# Fitting a nanobody to a helix and a strand of a DUF493 protein

The surface this nanobody covers combines a helix, an exposed strand edge and the loop between them, with hydrophobic side chains bordered by acidic ones. It belongs to a DUF493 domain-containing protein from a Saprospiraceae bacterium. All structures and binding outcomes here come from computer prediction rather than laboratory measurement.

Target sequence: MDSPNKDTSNFRKLLAEEISWPHVYMFKFIVPANLDKEAQIIELFPADSEVSFRSSRTGKYTSITIKSLMNTPDEVLDLYKKAAEIEGVTSL

Starting nanobody: EVQLVESGGGLVQPGGSLRLSCAASGRIFTITAMGWYRQAPGKGRELVAGILVSNGLKGYADSVKGRFTISRDNAKNTLYLQMNSLRPEDTAVYYCAFLPTIPVFGPTEKEDYWGQGTLVTVSS

Co-folded model of the target and the binder:
């Protein structure tokens, strides 16, 4: 039960109970399609992450998928918290 | 001022390879990120590949992963895109973009520098 606009304590519990850690976690973000916003998201992640893009049909948005090894649920939550500080970014 | 010039485009058969280059001319500023975008007829512009200067982290569009490689020449602020196993759907105008670390026009959001584009046509 992952809802970026809802109760993060339920999300943390789900992560802790349903996943064995460490885990290669897959993050997904929607950002405005410009290099500044795209770079701001990618900069949050370790250099050994796997990053892929998919543009919206109109090219106005970029979907960014990042697979990164996370050691704990709190690392995942911290990254979502940092991503939420970036204007115009939607966490999925 | 910085001007970006793409080169290396052309006509190539499916399965072929091309190497795109993007050279900066003029005053060179510290760069945070660099990227290749493409725009095919009737489609929106898409990010194809990007690289962070700080740690070298690279990202690719799903459609090109495993076939394209982005790289840079640190000394010359030159960006490359090696395109292998080209397909007809890779046909597009390819643009490079550089994101400077310091905003050129004041303390507002950073703005990208863009090239004029180089055409890649993949056809039999």
């Amino acid at each position: 039960m992952d809802s970026p606009n809802k109760d993060t304590s339920n999300f943390r519990k789900l992560l802790a109970e349903e996943i064995s850690w460490p885990h290669v976690y897959m993050f997904k973000f929607i950002v405005p399609a410009n290099l500044d916003k795209e770079a701001q998201i990618i900069e949050l992640f370790p250099a050994d992450s796997e990053v892929s893009f998919r543009s919206s049909r109109t090219g106005k948005y970029t979907s960014i998928t990042i697979k990164s090894l996370m050691n704990t649920p709190d690392e995942v939550l911290d990254l979502y918290k940092k991503a939420a500080e970036i204007e115009g970014v939607t966490s999925l | 001022e910085v001007q970006l010039v793409e080169s290396g485009g052309g006509l190539v058969q499916p399965g072929g390879s091309l190497r795109l280059s993007c050279a900066a001319s003029g005053r060179i500023f510290t760069i945070t990120a660099m990227g290749w975008y493409r725009q095919a007829p009737g489609k929106g512009r898409e990010l194809v590949a990007g690289i962070l200067v700080s740690n070298g982290l690279k990202g690719y569009a799903d459609s090109v992963k495993g076939r394209f490689t982005i790289s840079r020449d640190n000394a010359k602020n030159t960006l490359y895109l090696q395109m292998n196993s080209l397909r007809p759907e890779d046909t597009a105008v390819y643009y490079c973009a550089f994101l400077p670390t310091i905003p050129v026009f004041g303390p507002t959001e950073k703005e990208d520098y863009w090239g004029q584009g180089t055409l890649v046509t993949v056809s039999s």

Numbering is sequential along each chain, without an antibody scheme. Each step modifies the working design, the best binder so far, and is compared with it.

## The binding loops and their surroundings

Step 1 makes the replacements K58R and K110R, and the predicted association is favored over the starting design. Binder position 58 only grazes the target's Val51 before and after, while position 110 gives up a faint touch on the target's Asp36. These contacts don't explain the gain. Both arginines carry forward.

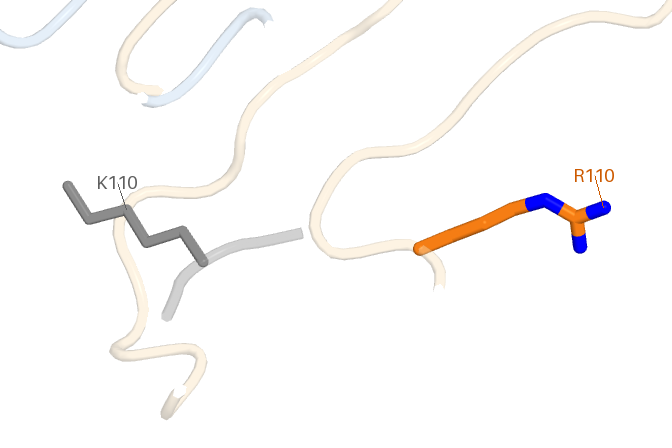
An overlay at K110R, with the old side chain gray and the new one orange; target residues, blue in these close-ups, are too distant to appear. Here and below, any dashes link polar atoms that lie close in one sampled model; some don't hold up in repeat predictions, and the text doesn't count them.

With L52G, N55Y, G59S and E111P in place, step 2 is predicted to engage the target far worse, and yields no reliable pose. The binder's Leu52 had rested on the target's Ala39, Ile42 and Glu43, and its Asn55 on Ala47. Glycine would leave that helix surface uncovered, one plausible cause among several.

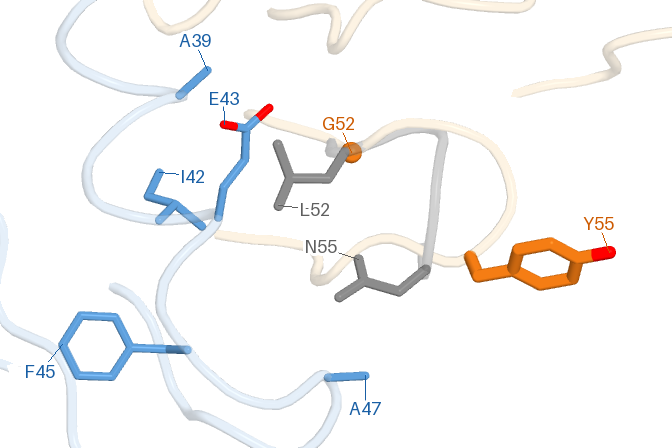
L52G and N55Y overlaid beside target Ala39, Ile42, Glu43 and Ala47.

Computationally, step 3's M34L variant binds comparably to the working design. Either hydrophobic side chain only brushes the target's Leu35, so methionine stays.

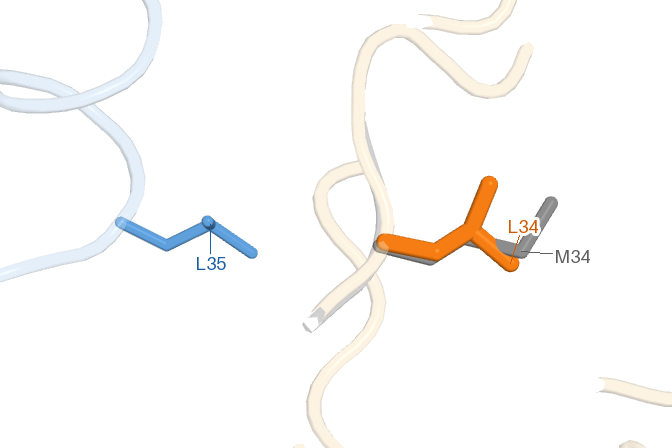
M34L beside target Leu35.

In step 4, the F105G variant's predicted affinity rises above that of the working design. Neither residue holds a steady target contact. Glycine might let CDR3, the third binding loop, settle differently, but that is conjecture. The replacement is kept.

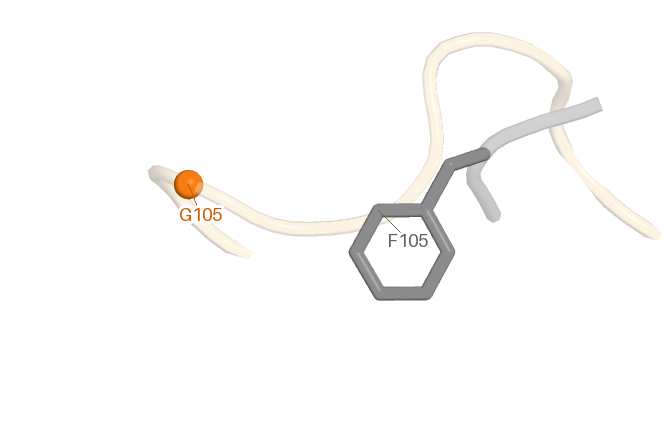
An overlay at F105G, with no target residue near enough to draw.

## Along the helix and strand

Step 5 changes the binder by R58Y, G59R, F98R and L99P. Predicted binding is severely impaired, with no trustworthy pose. The binder's Leu99 had nestled against the target's Leu35 and Asp36, while the other positions made only glancing contact. Proline could distort CDR3, and arginines could crowd the interface or disrupt the binder's fold.

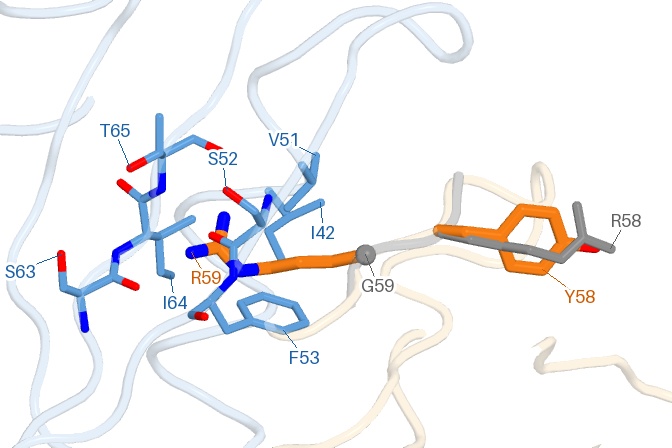
G59R and R58Y overlaid near target Ile42, Val51, Ser52 and Phe53.

Step 6 sets the L57I and L99V variant against the working design, and its computed binding is far inferior. Binder Val99 still meets the target's Leu35 and Asp36. Binder Ile57 keeps the target's Ile42, Ala47 and Val51 but loses Ser49, and binder Asn55 slips off Ala47. Both new side chains branch closer to the backbone than leucine, suggesting that shape matters as well as hydrophobicity.

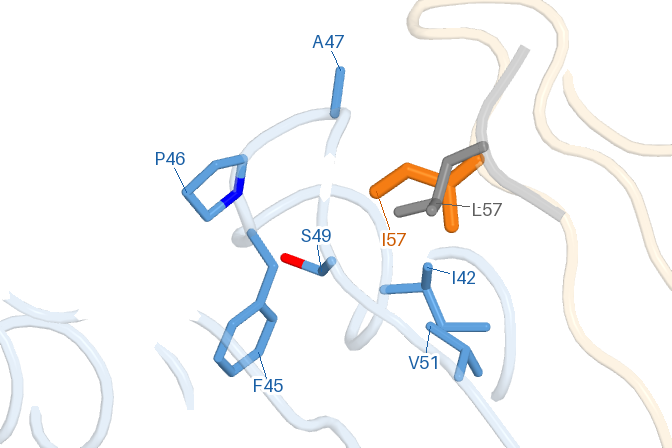
L57I among target Ile42, Ala47, Ser49 and Val51.

For the binder carrying T101A in step 7, modelled association is on par with the working design. Neither residue touches the target steadily, and the binder's Ala33 leaves the target's Leu35 at no apparent cost. Threonine is retained.

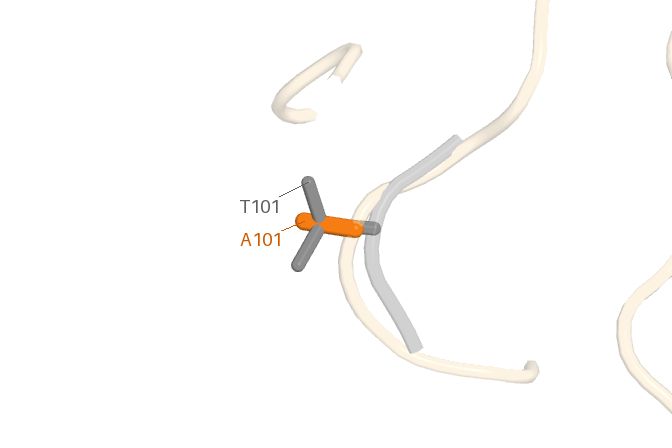
T101A, with no target residue within drawing distance.

With T32R and L99Y in step 8, the target is predicted to be engaged far worse. Binder Arg32 turns a faint touch on the target's Glu43 into a salt bridge, and Tyr99 keeps leucine's packing while adding a hydrogen bond to the target's Asp36. However, binder Arg110, which by now pairs with Asp36 in the working design, loses that salt bridge and lies against the target's Asn34. The new bonds may come at the expense of a better arrangement.

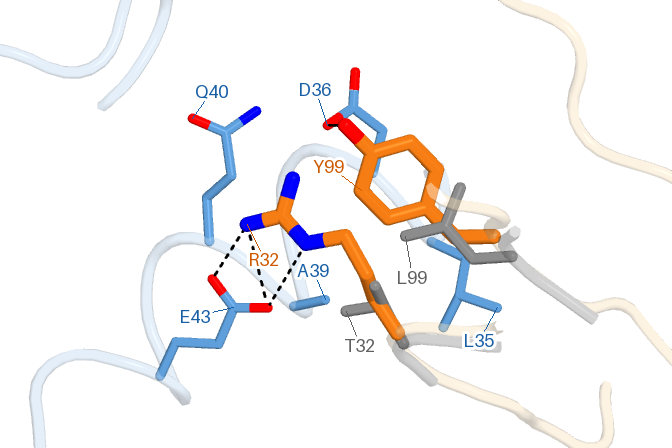
L99Y and T32R beside target Leu35, Asp36 and Glu43.

Step 9 combines L52R, N55S, L57G and E109S. Computationally, the variant binds very unfavorably compared with the working design and finds no dependable pose. Both binder leucines had covered the target's Ile42, so trading them for a charge and a gap probably dismantles that hydrophobic patch.

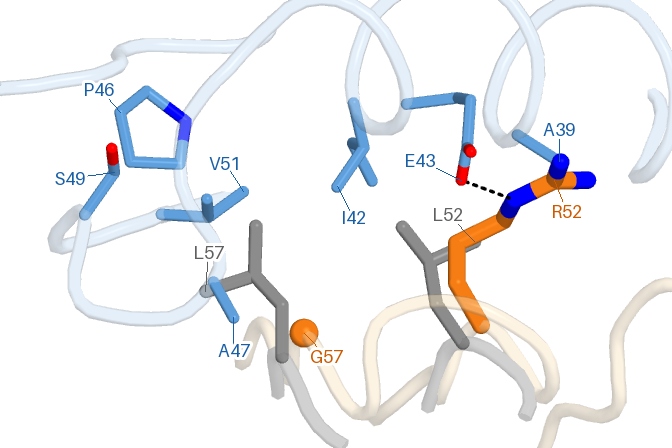
L52R and L57G near target Ala39, Ile42, Glu43 and Val51.

## CDR3 and the acidic rim

In step 10, the R110P variant's predicted affinity sinks below that of the working design. The binder's arginine packs against the target's Asp36 and forms a salt bridge with it, whereas proline makes no lasting contact. This lone replacement supports a positive charge here, though proline also constrains the backbone.

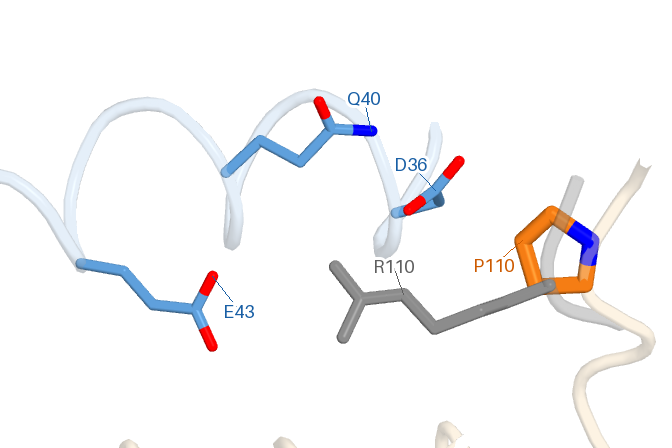
R110P near target Asp36, Gln40 and Glu43.

Step 11 changes the binder by E111R, with no net effect on predicted binding. Neither side chain steadily reaches the target, suggesting that a positive charge needs the right placement to help. Glutamate stays.

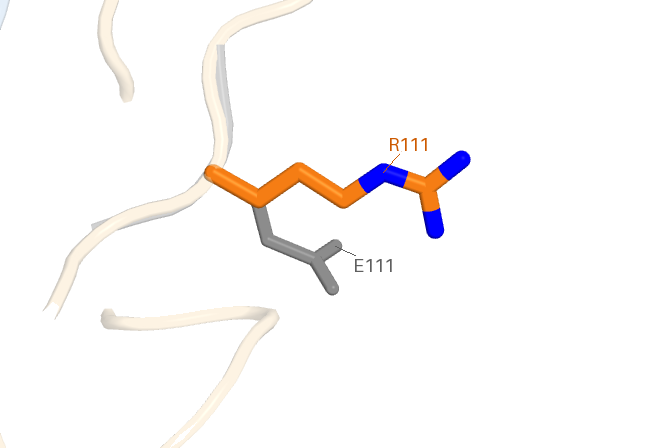
E111R, with no target residue close enough to show.

## The hydrophobic center and its edges

Step 12 brings G35I, G50L, L57I and R110K, and computed binding proves far inferior. Binder Ile35 now presses on the target's Leu35, Leu50 reaches its Ile42 and Phe53, and Lys110 preserves the Asp36 salt bridge. But binder Ile57 again loses the target's Ser49, Ala33 leaves Leu35, and Tyr37 loses its hydrogen bonds to the target's Glu38 and Leu35 backbone. The added bulk may push these partners apart.

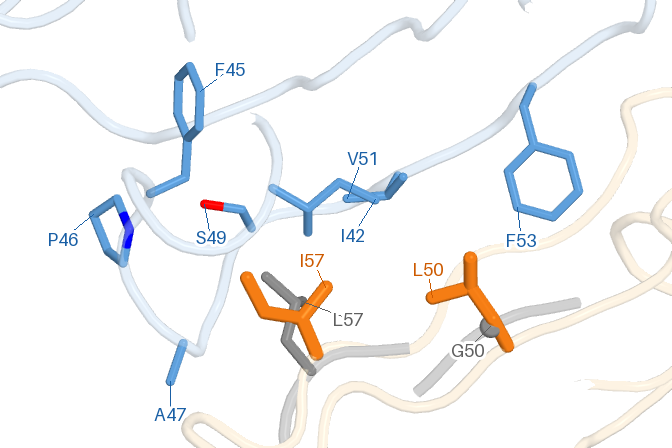
L57I and G50L near target Ile42, Ser49, Val51 and Phe53.

For step 13's binder, carrying T32I, R58D, A97G and L99G, predicted association is disfavored relative to the working design. Binder Ile32 gains packing on the target's Glu43, and positions 58 and 97 remain marginal. Binder Lys65 takes over the hydrogen bond to target Ser52 from Asp62 and stops packing on target Glu50. Gly99 merely skims the target's Leu35 and loses Asp36, a likely contributor to the decline.

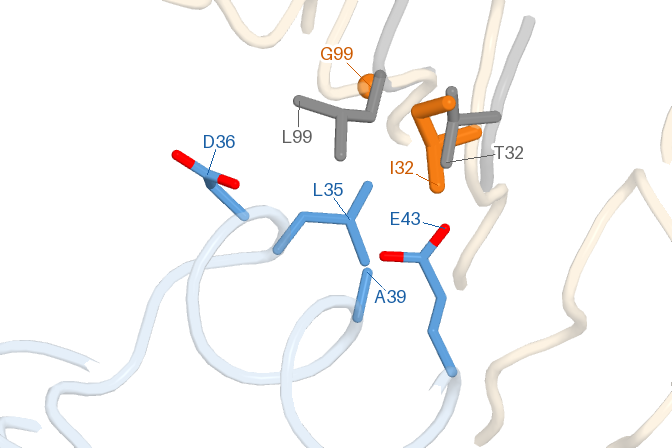
L99G and T32I beside target Leu35, Asp36 and Glu43.

With I28T in step 14, the target is predicted to be engaged as well as before. Neither residue makes steady contact, which fits the indifference to polarity. Isoleucine remains.

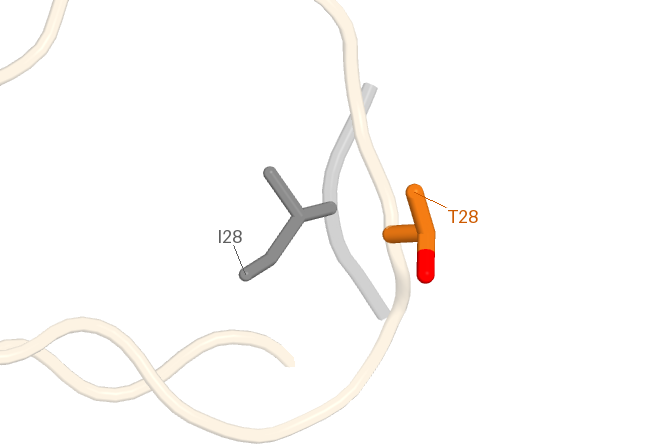
I28T, with no target residue in drawing range.

Computationally, step 15's N55W variant binds far less favorably than the working design. Tryptophan still rests on the target's Ala47, but binder Leu57 loses target Ser49, and binder Glu46 loses target Ser55. With only one replacement involved, the large ring appears to shift how the whole binder sits.

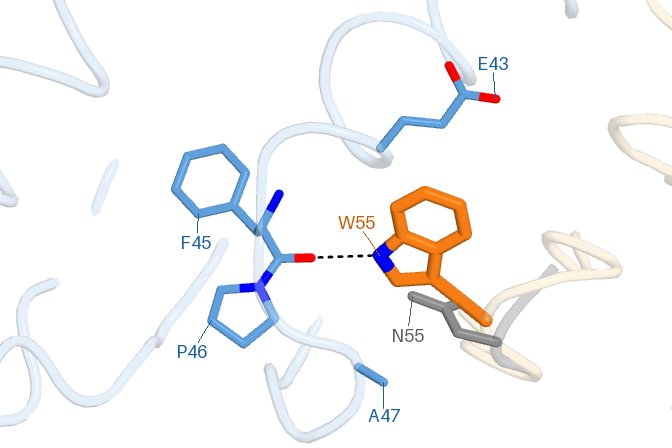
N55W beside target Phe45, Pro46 and Ala47.

In step 16, with T32I, G50L, P107R and T108L, predicted affinity rises above that of the working design. Binder Gly50 only grazed the target's Phe53, whereas Leu50 fits against Leu35, Glu38, Ile42 and Phe53, bridging helix and strand. Binder Ile32 only skims target Glu43, positions 107 and 108 have no steady contact, and Ala33 again leaves target Leu35. Leu50 is the likeliest contributor, but it is never tested alone and also appears in step 12, with different companions. All four replacements carry forward.

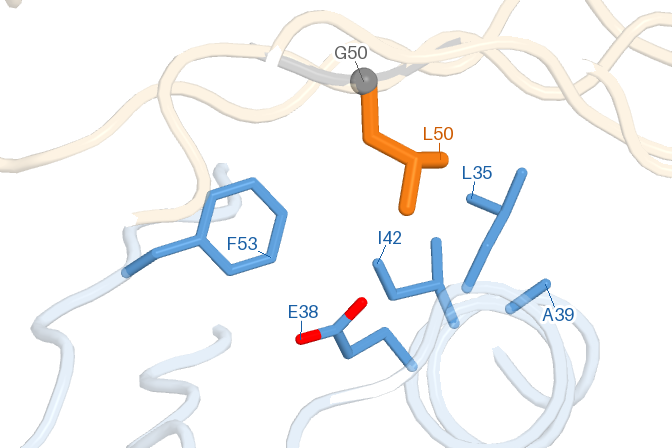
G50L among target Leu35, Glu38, Ile42 and Phe53.

Step 17 changes the binder by L50Y, L52I, L57T and G59W. Predicted binding is sharply impaired, and no credible pose emerges. All three binder leucines had converged on the target's Ile42, with Gly59 close to the strand. Reshaping that cluster while adding large rings probably spoils the fit.

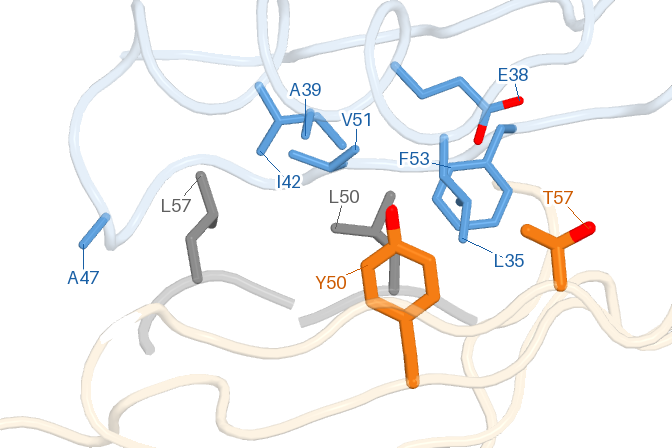
L50Y and L57T near target Ile42, Ala47, Val51 and Phe53.

## What this surface asks of a binder

The best design comes from step 16 and carries T32I, G50L, K58R, F105G, P107R, T108L and K110R. It is predicted to bind far better than the start, with a confidently modelled interface.

Final nanobody: EVQLVESGGGLVQPGGSLRLSCAASGRIFTIIAMGWYRQAPGKGRELVALILVSNGLRGYADSVKGRFTISRDNAKNTLYLQMNSLRPEDTAVYYCAFLPTIPVGGRLEREDYWGQGTLVTVSS

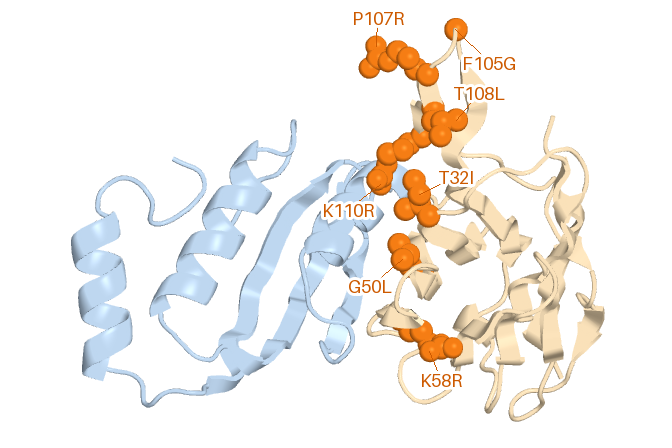
The final complex, with the target pale blue, the binder pale orange and the replaced side chains as orange spheres.

The predictions favor leucines at binder positions 50, 52 and 57 around the target's Ile42, and at 99 against its Leu35 and Asp36. Every variant replacing one of these leucines fares worse, though always alongside other changes. At the acidic rim, they favor a long, positive side chain at 110, where arginine ultimately pairs with the target's Asp36 and Glu43.

The nanobody's framework supplies the polar anchors, none directly tested. Its Tyr37 hydrogen-bonds to the target's Glu38 and Leu35 backbone, while the backbones of its Leu47, Tyr60 and Asp62 bond along the target strand. Its Asp62 and Lys65 form salt bridges with the target's Arg54 and Glu50, respectively.

The models argue against tryptophan at binder position 55 and proline at 110, and less directly against bulk at 35 or 59. Above all, they favor side chains that fill the space between helix and strand without displacing existing contacts.